Biochemist: A phenylalanine on one helix of holo-[acyl-carrier-protein] synthase, from a gammaproteobacterium, meets all three CDRs of a designed nanobody.

The target is: MKILGTGIDIVEISRIAKSYERFSENFASKILHDDELIELKNSIDKVSFLAKRFAVKEAFSKALGTGIRDNVHWCKMYVRHDEKGKPILKFTDEFAQEILAEKLDVHISISDEKKYVVAQALIIEKAT

The starting nanobody is: QVQLQESGGGLVQPGGSLRLSCAASGSVSSILAMGWYRQVPGKERELVATILTDGKIEFADSARGRFTISRGNAKNTVYLQMNNLKPEDTAVYYCWSETVFFHDPETWGQGTQVTVSS

Modelled complex:
């Protein structure tokens, strides 16, 4: 097992709230996968939803080491939850093919409090 | 990363006009807003005008009515049309952008001098 990288991000929820208030759907559409935009529409606490997705995608970007700070890649990943509520980062389109070709195994964790969200990503190389 | 390149500054007589342009490159799809700030020596940079990706425009009071901000056909270029220029408009004008990546959201151009001689 080889660890390729780790990343962590902390997000102040009020900063997401300010961005969402000012830019609304233009902000969300630059962060979220299409499936997550649908989830956002149905979410009771949209700001918290956005904060969690921002934090996860930023933590993953940091774990890659080169940082993927472009909204094209961010819009091609989304979070699912398993039956126990564990968050799982998924990828679509050509980005999914890149993850598979690089043999990356991606693990995420998300924690939040009243004011903050913290997310962690761990990238492991799959065995051949 | 977004990079900003300004042009169009120069010397103009009072009552004259100038058009500043700013071209953005790099991760331009992440941009939420672009605009212009200006700085007089010894003072802090101050807002002149911004344009959001949805077309909403914000002006400082001093620019309202005399200045127009617009986006170019490619949408990665922003223009500041400055009319009826006054000596107090003399400053370095900076292009500015804000991206969705709010931990490091702002990018600044290198600035272009505007001088209104009286």
């Amino acid at each position: 097992m080889k660890i390729l990288g780790t990343g962590i991000d902390i997000v102040e929820i009020s900063r997401i709230a300010k961005s969402y208030e000012r830019f609304s759907e233009n902000f969300a559409s630059k962060i979220l996968h299409d499936d997550e935009l649908i989830e956002l529409k149905n979410s009771i606490d949209k700001v918290s939803f956005l904060a969690k997705r921002f934090a996860v995608k930023e933590a993953f970007s940091k774990a890659l080491g080169t940082g993927i700070r472009d909204n094209v890649h961010w819009c091609k990943m989304y979070v699912r939850h398993d039956e126990k509520g564990k968050p799982i980062l998924k990828f679509t389109d050509e980005f999914a093919q890149e993850i598979l070709a690089e043999k990356l195994d991606v693990h995420i964790s998300i924690s939040d409090e009243k004011k903050y969200v913290v997310a962690q990503a761990l990238i492991i190389e799959k065995a051949t | 990363q977004v990079q900003l390149q300004e042009s169009g500054g120069g010397l103009v007589q009072p009552g004259g006009s100038l058009r500043l342009s700013c071209a953005a490159s790099g991760s331009v799809s992440s941009i939420l807003a672009m605009g212009w700030y200006r700085q007089v020596p010894g003072k802090e940079r101050e807002l002149v005008a911004t344009i959001l990706t949805d077309g909403k425009i914000e002006f400082a009071d001093s620019a309202r009515g005399r200045f127009t901000i617009s986006r170019g056909n490619a949408k990665n270029t922003v223009y500041l049309q400055m009319n009826n220029l006054k000596p107090e408009d003399t400053a370095v004008y900076y292009c500015w952008s804000e991206t969705v990546f709010f931990h490091d959201p702002e990018t600044w151009g290198q600035g272009t001098q505007v001088t209104v001689s009286s």

Structural biologist: That is the target's F23. All structures and binding effects here are computed, and none is measured. Numbering runs sequentially along each chain, with no antibody scheme, and mutations are always in the binder.

Biochemist: What does S27→T do? This CDR1 serine only grazes the target's R69.

Structural biologist: It is predicted to be tolerated. Threonine grazes R69 too, so its methyl probably adds little. The starting design remains the running best.

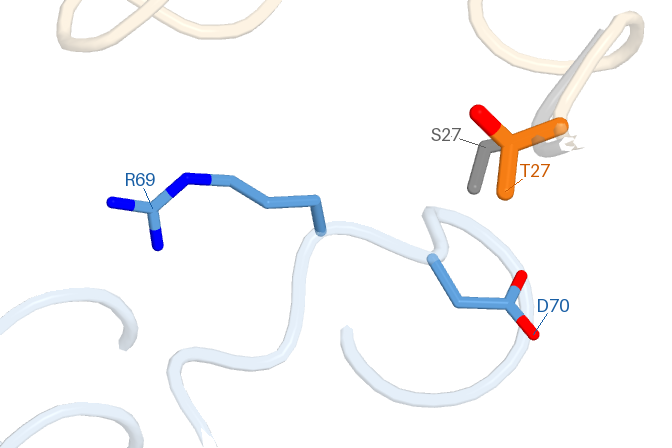
S27→T beside target R69 and D70, with the old side chain gray, the new one orange and target residues blue. These views use one predicted model apiece and draw its polar contacts as dashes; the discussion ignores those that don't recur across predictions.

Biochemist: Take E98→A, F101→Y and F102→L together, in CDR3. E98 pairs with target R22 and touches F23; F101 meets R69, D70 and W74; F102 lies against R15, I16, F27 and F54.

Structural biologist: The combination is predicted to be advantageous and becomes the running best. A98 gives up the salt bridge but still touches F23, and L102 keeps the same partners. Y101 retains a ring against W74 and adds hydrogen bonds to target N71. Those may help, but no mutation can be credited alone.

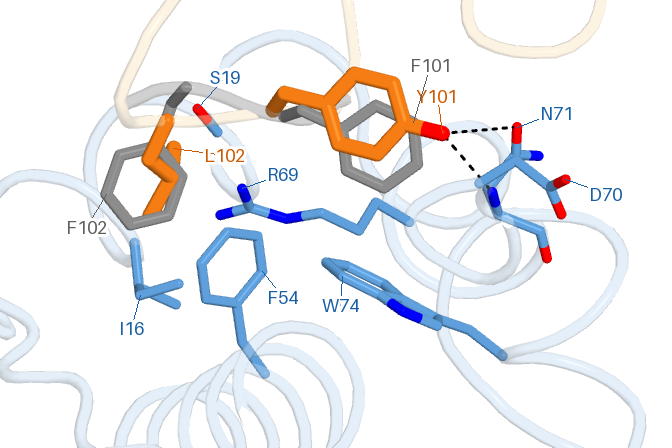
F101→Y and F102→L amid target I16, F54, N71 and W74.

Biochemist: How about I31→S, L32→G and V100→T? Binder I31 brushes target K30, L32 rests against F23, N26, F27 and K30, and V100 against F27, K30, N71 and the target's own I31.

Structural biologist: This variant is predicted to be severely damaging. S31 reaches K30, but G32 scarcely meets F23, and T100 shifts toward F23 and N26. Stripping hydrophobic bulk from beside the target's aromatic rings is a plausible cause.

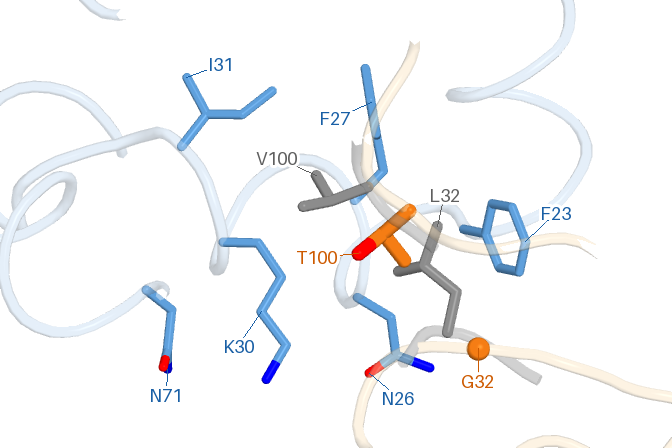
V100→T and L32→G with target F23, N26, F27 and K30.

Biochemist: In CDR2, L52 leans on target F23. What comes of L52→Q?

Structural biologist: Glutamine is predicted to be advantageous, and it joins the running best. It stays against F23 while hydrogen-bonding to the backbone of target R22, and binder L32 gains a backbone bond to N26. Its methylenes can cover a ring while its amide finds a polar partner, which likely suits this spot.

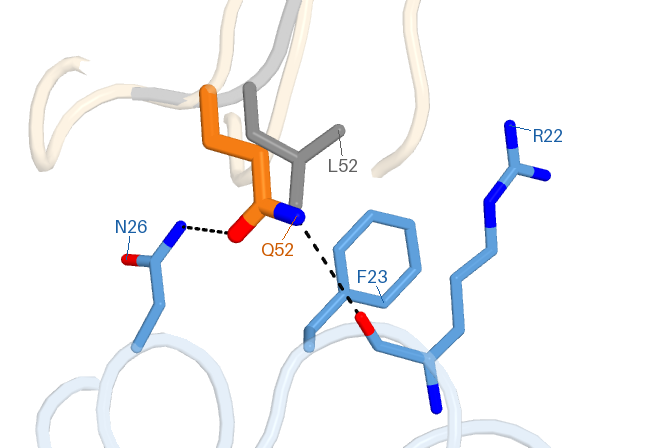
L52→Q near target R22, F23 and N26.

Biochemist: And I31→L, where the binder has only that glancing contact with target K30?

Structural biologist: The swap is predicted to be tolerated, and is not kept. Leucine is just as peripheral, so the branching probably matters little.

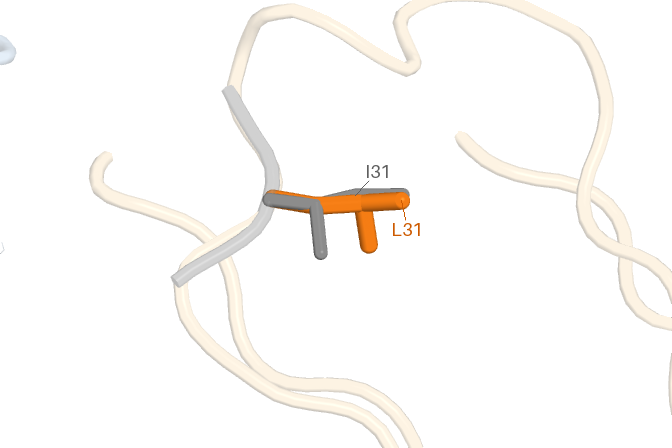
I31→L, with no target residue close enough to draw.

Biochemist: Y101 now touches target R69 and W74 and hydrogen-bonds to the backbone at R69 and N71. What about Y101→V?

Structural biologist: That is predicted to be damaging. Valine holds no steady contact with the target, presumably because it is too short to reach W74 and has no hydroxyl to offer.

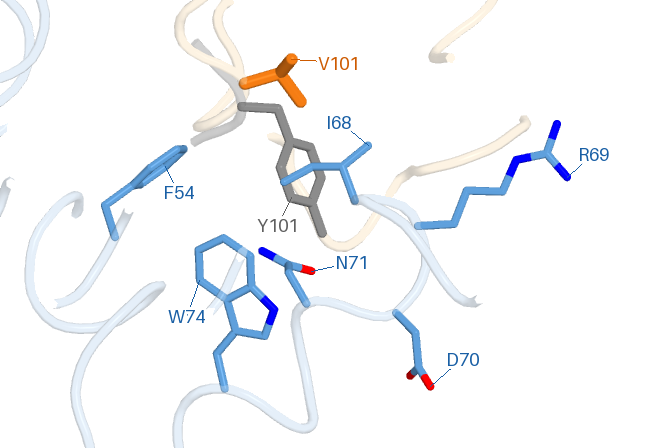
Y101→V with target R69, N71 and W74.

Biochemist: E106, in CDR3, has no lasting target contact. Does E106→D register?

Structural biologist: It is predicted to be advantageous, giving a new running best. Aspartate makes no lasting contact either. Elsewhere, L102 regains target F27, H103 meets F54, and A98 leaves F23. The loop may settle differently, but the contacts offer no clear explanation.

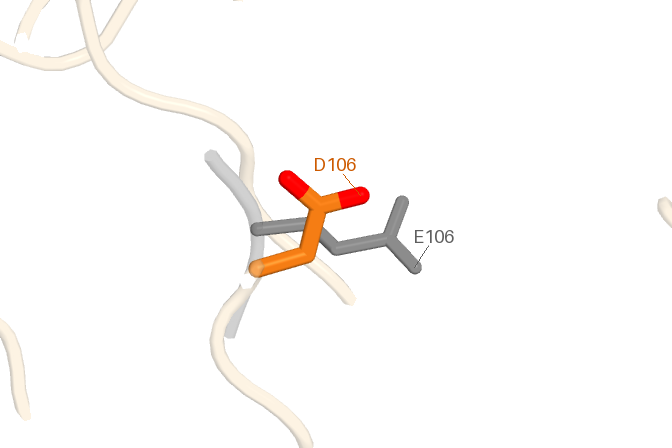
E106→D, with no target residue in drawing range.

Biochemist: V28, in CDR1, also lacks a steady partner. What of V28→I?

Structural biologist: Isoleucine is predicted to be tolerated, leaving the running best unchanged. The extra carbon finds no partner either.

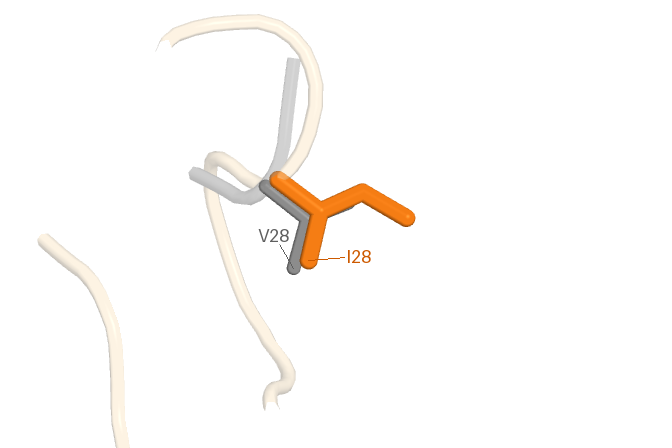
V28→I, with no target residue near enough to show.

Biochemist: Consider K56→S, E58→D and Y101→E. K56 skims target S24, binder E58 forms a salt bridge with R22, and Y101 engages N71 and W74.

Structural biologist: Together they are predicted to be very damaging. None of the new residues keeps a steady contact, and binder S29 and S30 lose their bonds to N71. Aspartate may be too short for R22, and glutamate cannot replace an aromatic face, though their shares of the loss are unresolved.

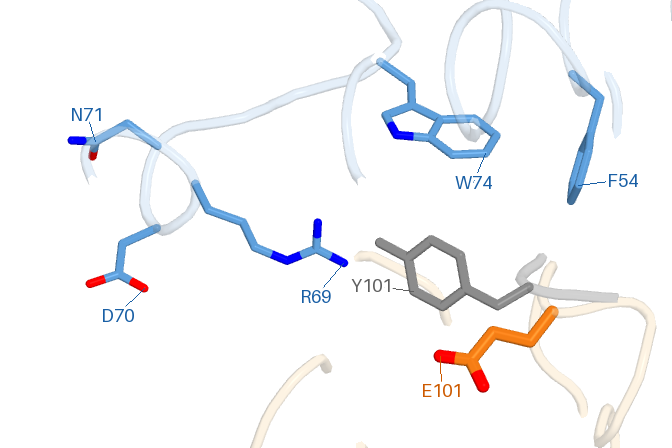
Y101→E with target R69, D70, N71 and W74.

Biochemist: What happens with L102→E? The leucine sits among target R15, I16, F27 and F54, with a backbone hydrogen bond to R15.

Structural biologist: Glutamate here is predicted to be damaging. The backbone bond survives and it touches V11 and F54, but it loses I16 and F27 and comes close to target D9. A carboxylate in a greasy pocket, near a like charge, is probably costly.

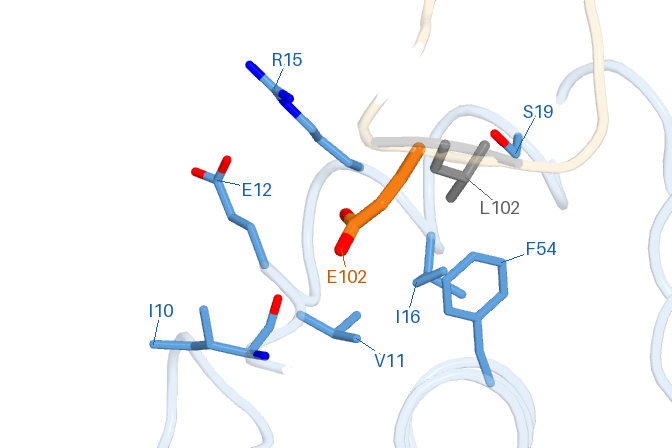
L102→E among target V11, R15, I16 and F54.

Biochemist: Now S29→R, Q52→R and L102→F. S29 hydrogen-bonds to target K30 and N71, Q52 bonds to R22 and N26 beside F23, and L102 occupies that pocket.

Structural biologist: The set is predicted to be strongly damaging. R29 touches V72 but lacks serine's side-chain bond to N71, R52 loses N26, and F102 keeps leucine's partners. Since phenylalanine occupied this pocket at the start, I suspect the arginines, which bring positive charge toward target K30 and R22, but nothing isolates them.

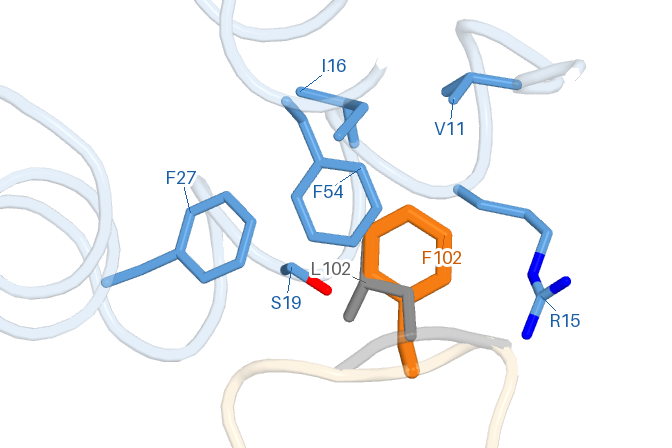
L102→F among target R15, I16, F27 and F54.

Biochemist: L32 nestles between target F23, N26, F27 and K30. How does L32→W fare?

Structural biologist: Tryptophan is predicted to be severely damaging. No reliable binding arrangement emerges, so its contacts cannot be described. The indole may simply be too large for the space.

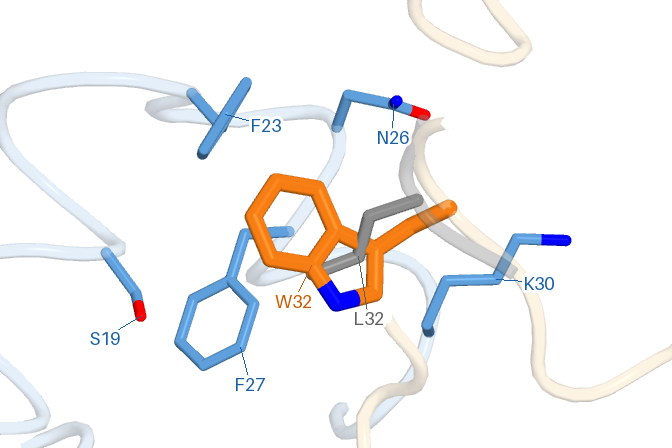
L32→W with target F23, N26, F27 and K30.

Biochemist: Its neighbor A33 touches target F23. And A33→M?

Structural biologist: This mutation is predicted to be damaging, although methionine keeps F23 and also reaches R22. The contacts don't explain the loss; crowding is one possibility.

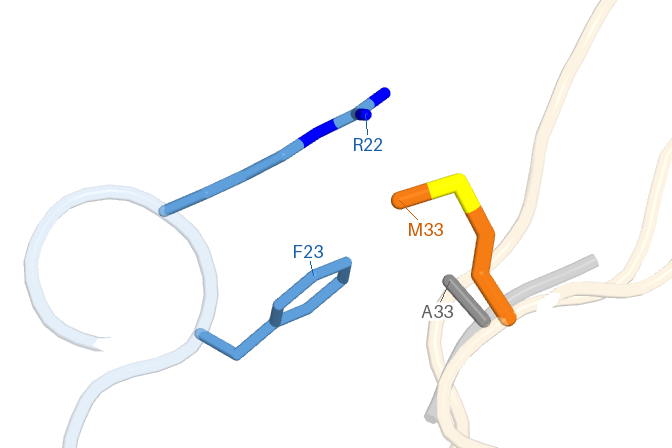
A33→M beside target R22 and F23.

Biochemist: What about S29→L, L102→W and H103→F? S29 bonds to target K30 and N71, L102 fills its pocket, and H103 hydrogen-bonds to D9 and the I10 backbone while touching V11, F54 and the target's E58.

Structural biologist: That variant is predicted to be highly damaging. L29 loses N71, W102 retains only R15 and I16, and F103 only F54. Tryptophan may overfill the pocket, and phenylalanine lacks histidine's hydrogen-bonding nitrogens, but the effects cannot be separated.

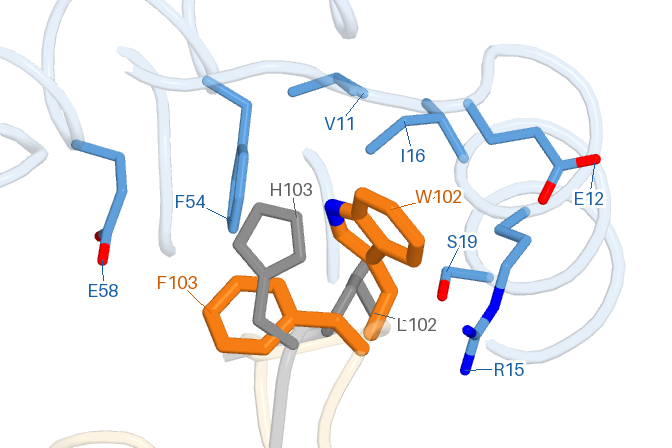
L102→W and H103→F with target R15, I16, F54 and E58.

Biochemist: Suppose S30→D, V100→A and D104→N come together. The S30 backbone bonds to target N71, V100 contacts target F27, K30 and I31, and D104 pairs with R69.

Structural biologist: They are predicted to be very damaging. D30 bonds to the N71 backbone, but A100 no longer reaches target I31, and neutral N104 loses R69. Binder Y101 also leaves N71 and W74. Lost hydrophobic contact and the lost salt bridge may both contribute.

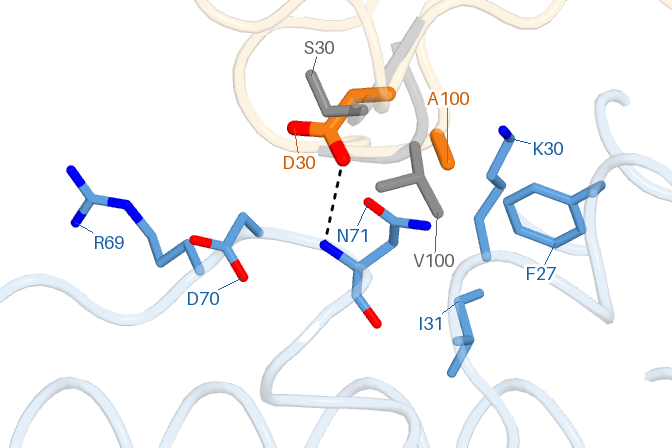
V100→A and S30→D near target F27, K30, I31 and N71.

Biochemist: What does S29→A do by itself, given the serine's bonds to target K30 and N71?

Structural biologist: Alanine is predicted to be tolerated, though it is not carried forward. It keeps only the backbone bond to K30. The bonds to N71 therefore seem dispensable, and their loss alone is unlikely to explain the arginine and leucine variants.

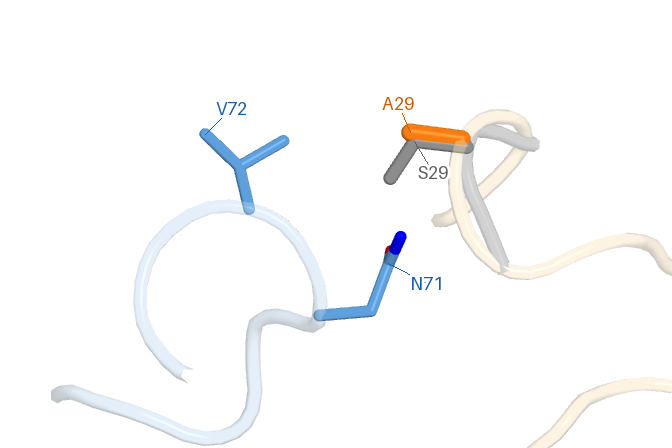
S29→A next to target N71 and V72.

Biochemist: H103 lies against the target's acidic D9 and E58. What about H103→K?

Structural biologist: Despite those acids, lysine is predicted to be damaging. It loses histidine's contacts and ends up near target K62, while binder L102 loses its backbone bond to R15. The site probably needs a compact hydrogen-bonding ring, and K62 may repel the added charge.

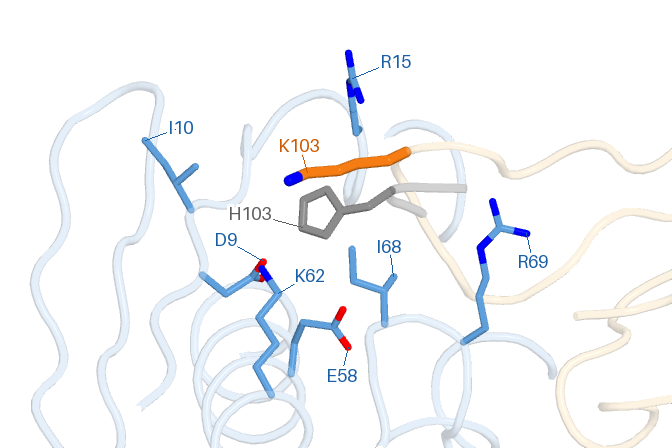
H103→K with target D9, I10, E58 and K62.

Biochemist: And S30→A, E58→K and V100→I? S30 bonds to target N71 through its backbone, binder E58 pairs with R22, and V100 meets target F27, K30 and I31.

Structural biologist: The combination is predicted to be damaging. A30 keeps the backbone bond and I100 adds N71 and W74, but K58 has no steady partner. Reversing the charge opposite R22 is the likeliest cause, though it is not isolated.

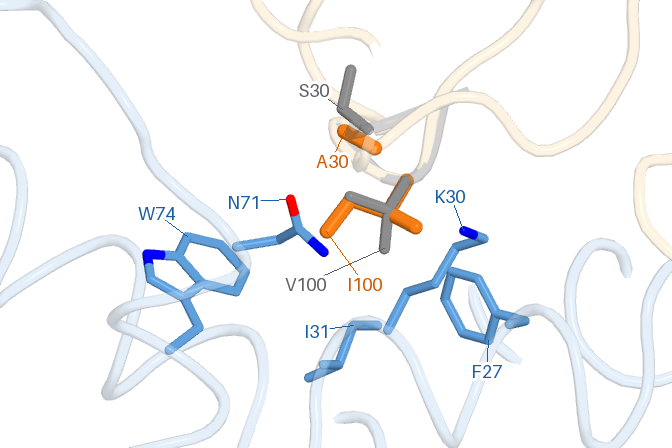
V100→I and S30→A with target F27, K30, I31, N71 and W74.

Biochemist: Which design comes out best overall?

Structural biologist: The one carrying L52→Q, E98→A, F101→Y, F102→L and E106→D. It is predicted to be far better than the start, with a confidently modelled interface.

Its sequence is: QVQLQESGGGLVQPGGSLRLSCAASGSVSSILAMGWYRQVPGKERELVATIQTDGKIEFADSARGRFTISRGNAKNTVYLQMNNLKPEDTAVYYCWSATVYLHDPDTWGQGTQVTVSS

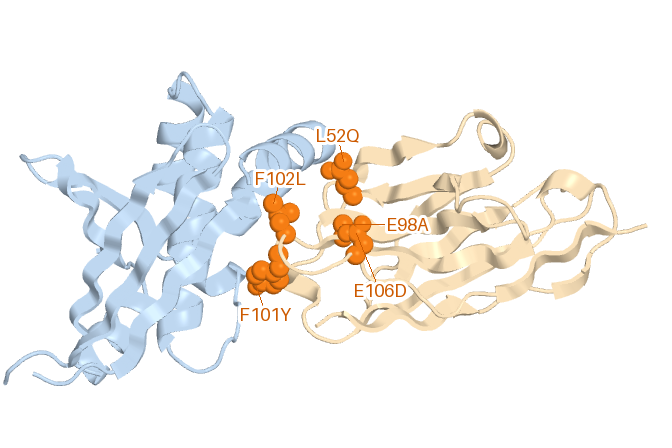
The final complex, target pale blue and binder pale orange, with side chains that differ from the start as orange spheres.

Biochemist: So what does this target want from a binder?

Structural biologist: The predictions favor modestly sized hydrophobic side chains against its aromatic patches: binder L32 and V100 around target F23 and F27, a small A33 beside F23, and L102 between I16 and F54. They also favor residues that combine packing with hydrogen bonding: Q52 at target R22, F23 and N26, Y101 at N71 and W74, and H103 at D9 and I10. Acidic binder E58 and D104, facing R22 and R69, look worth keeping, although they change only alongside other mutations. Aspartate is preferred to glutamate at 106 for unclear reasons, while binder positions 27, 28, 29 and 31 accept conservative swaps.

The predictions argue against tryptophan at 32, methionine at 33, losing the ring at 101, an acid at 102 and lysine at 103.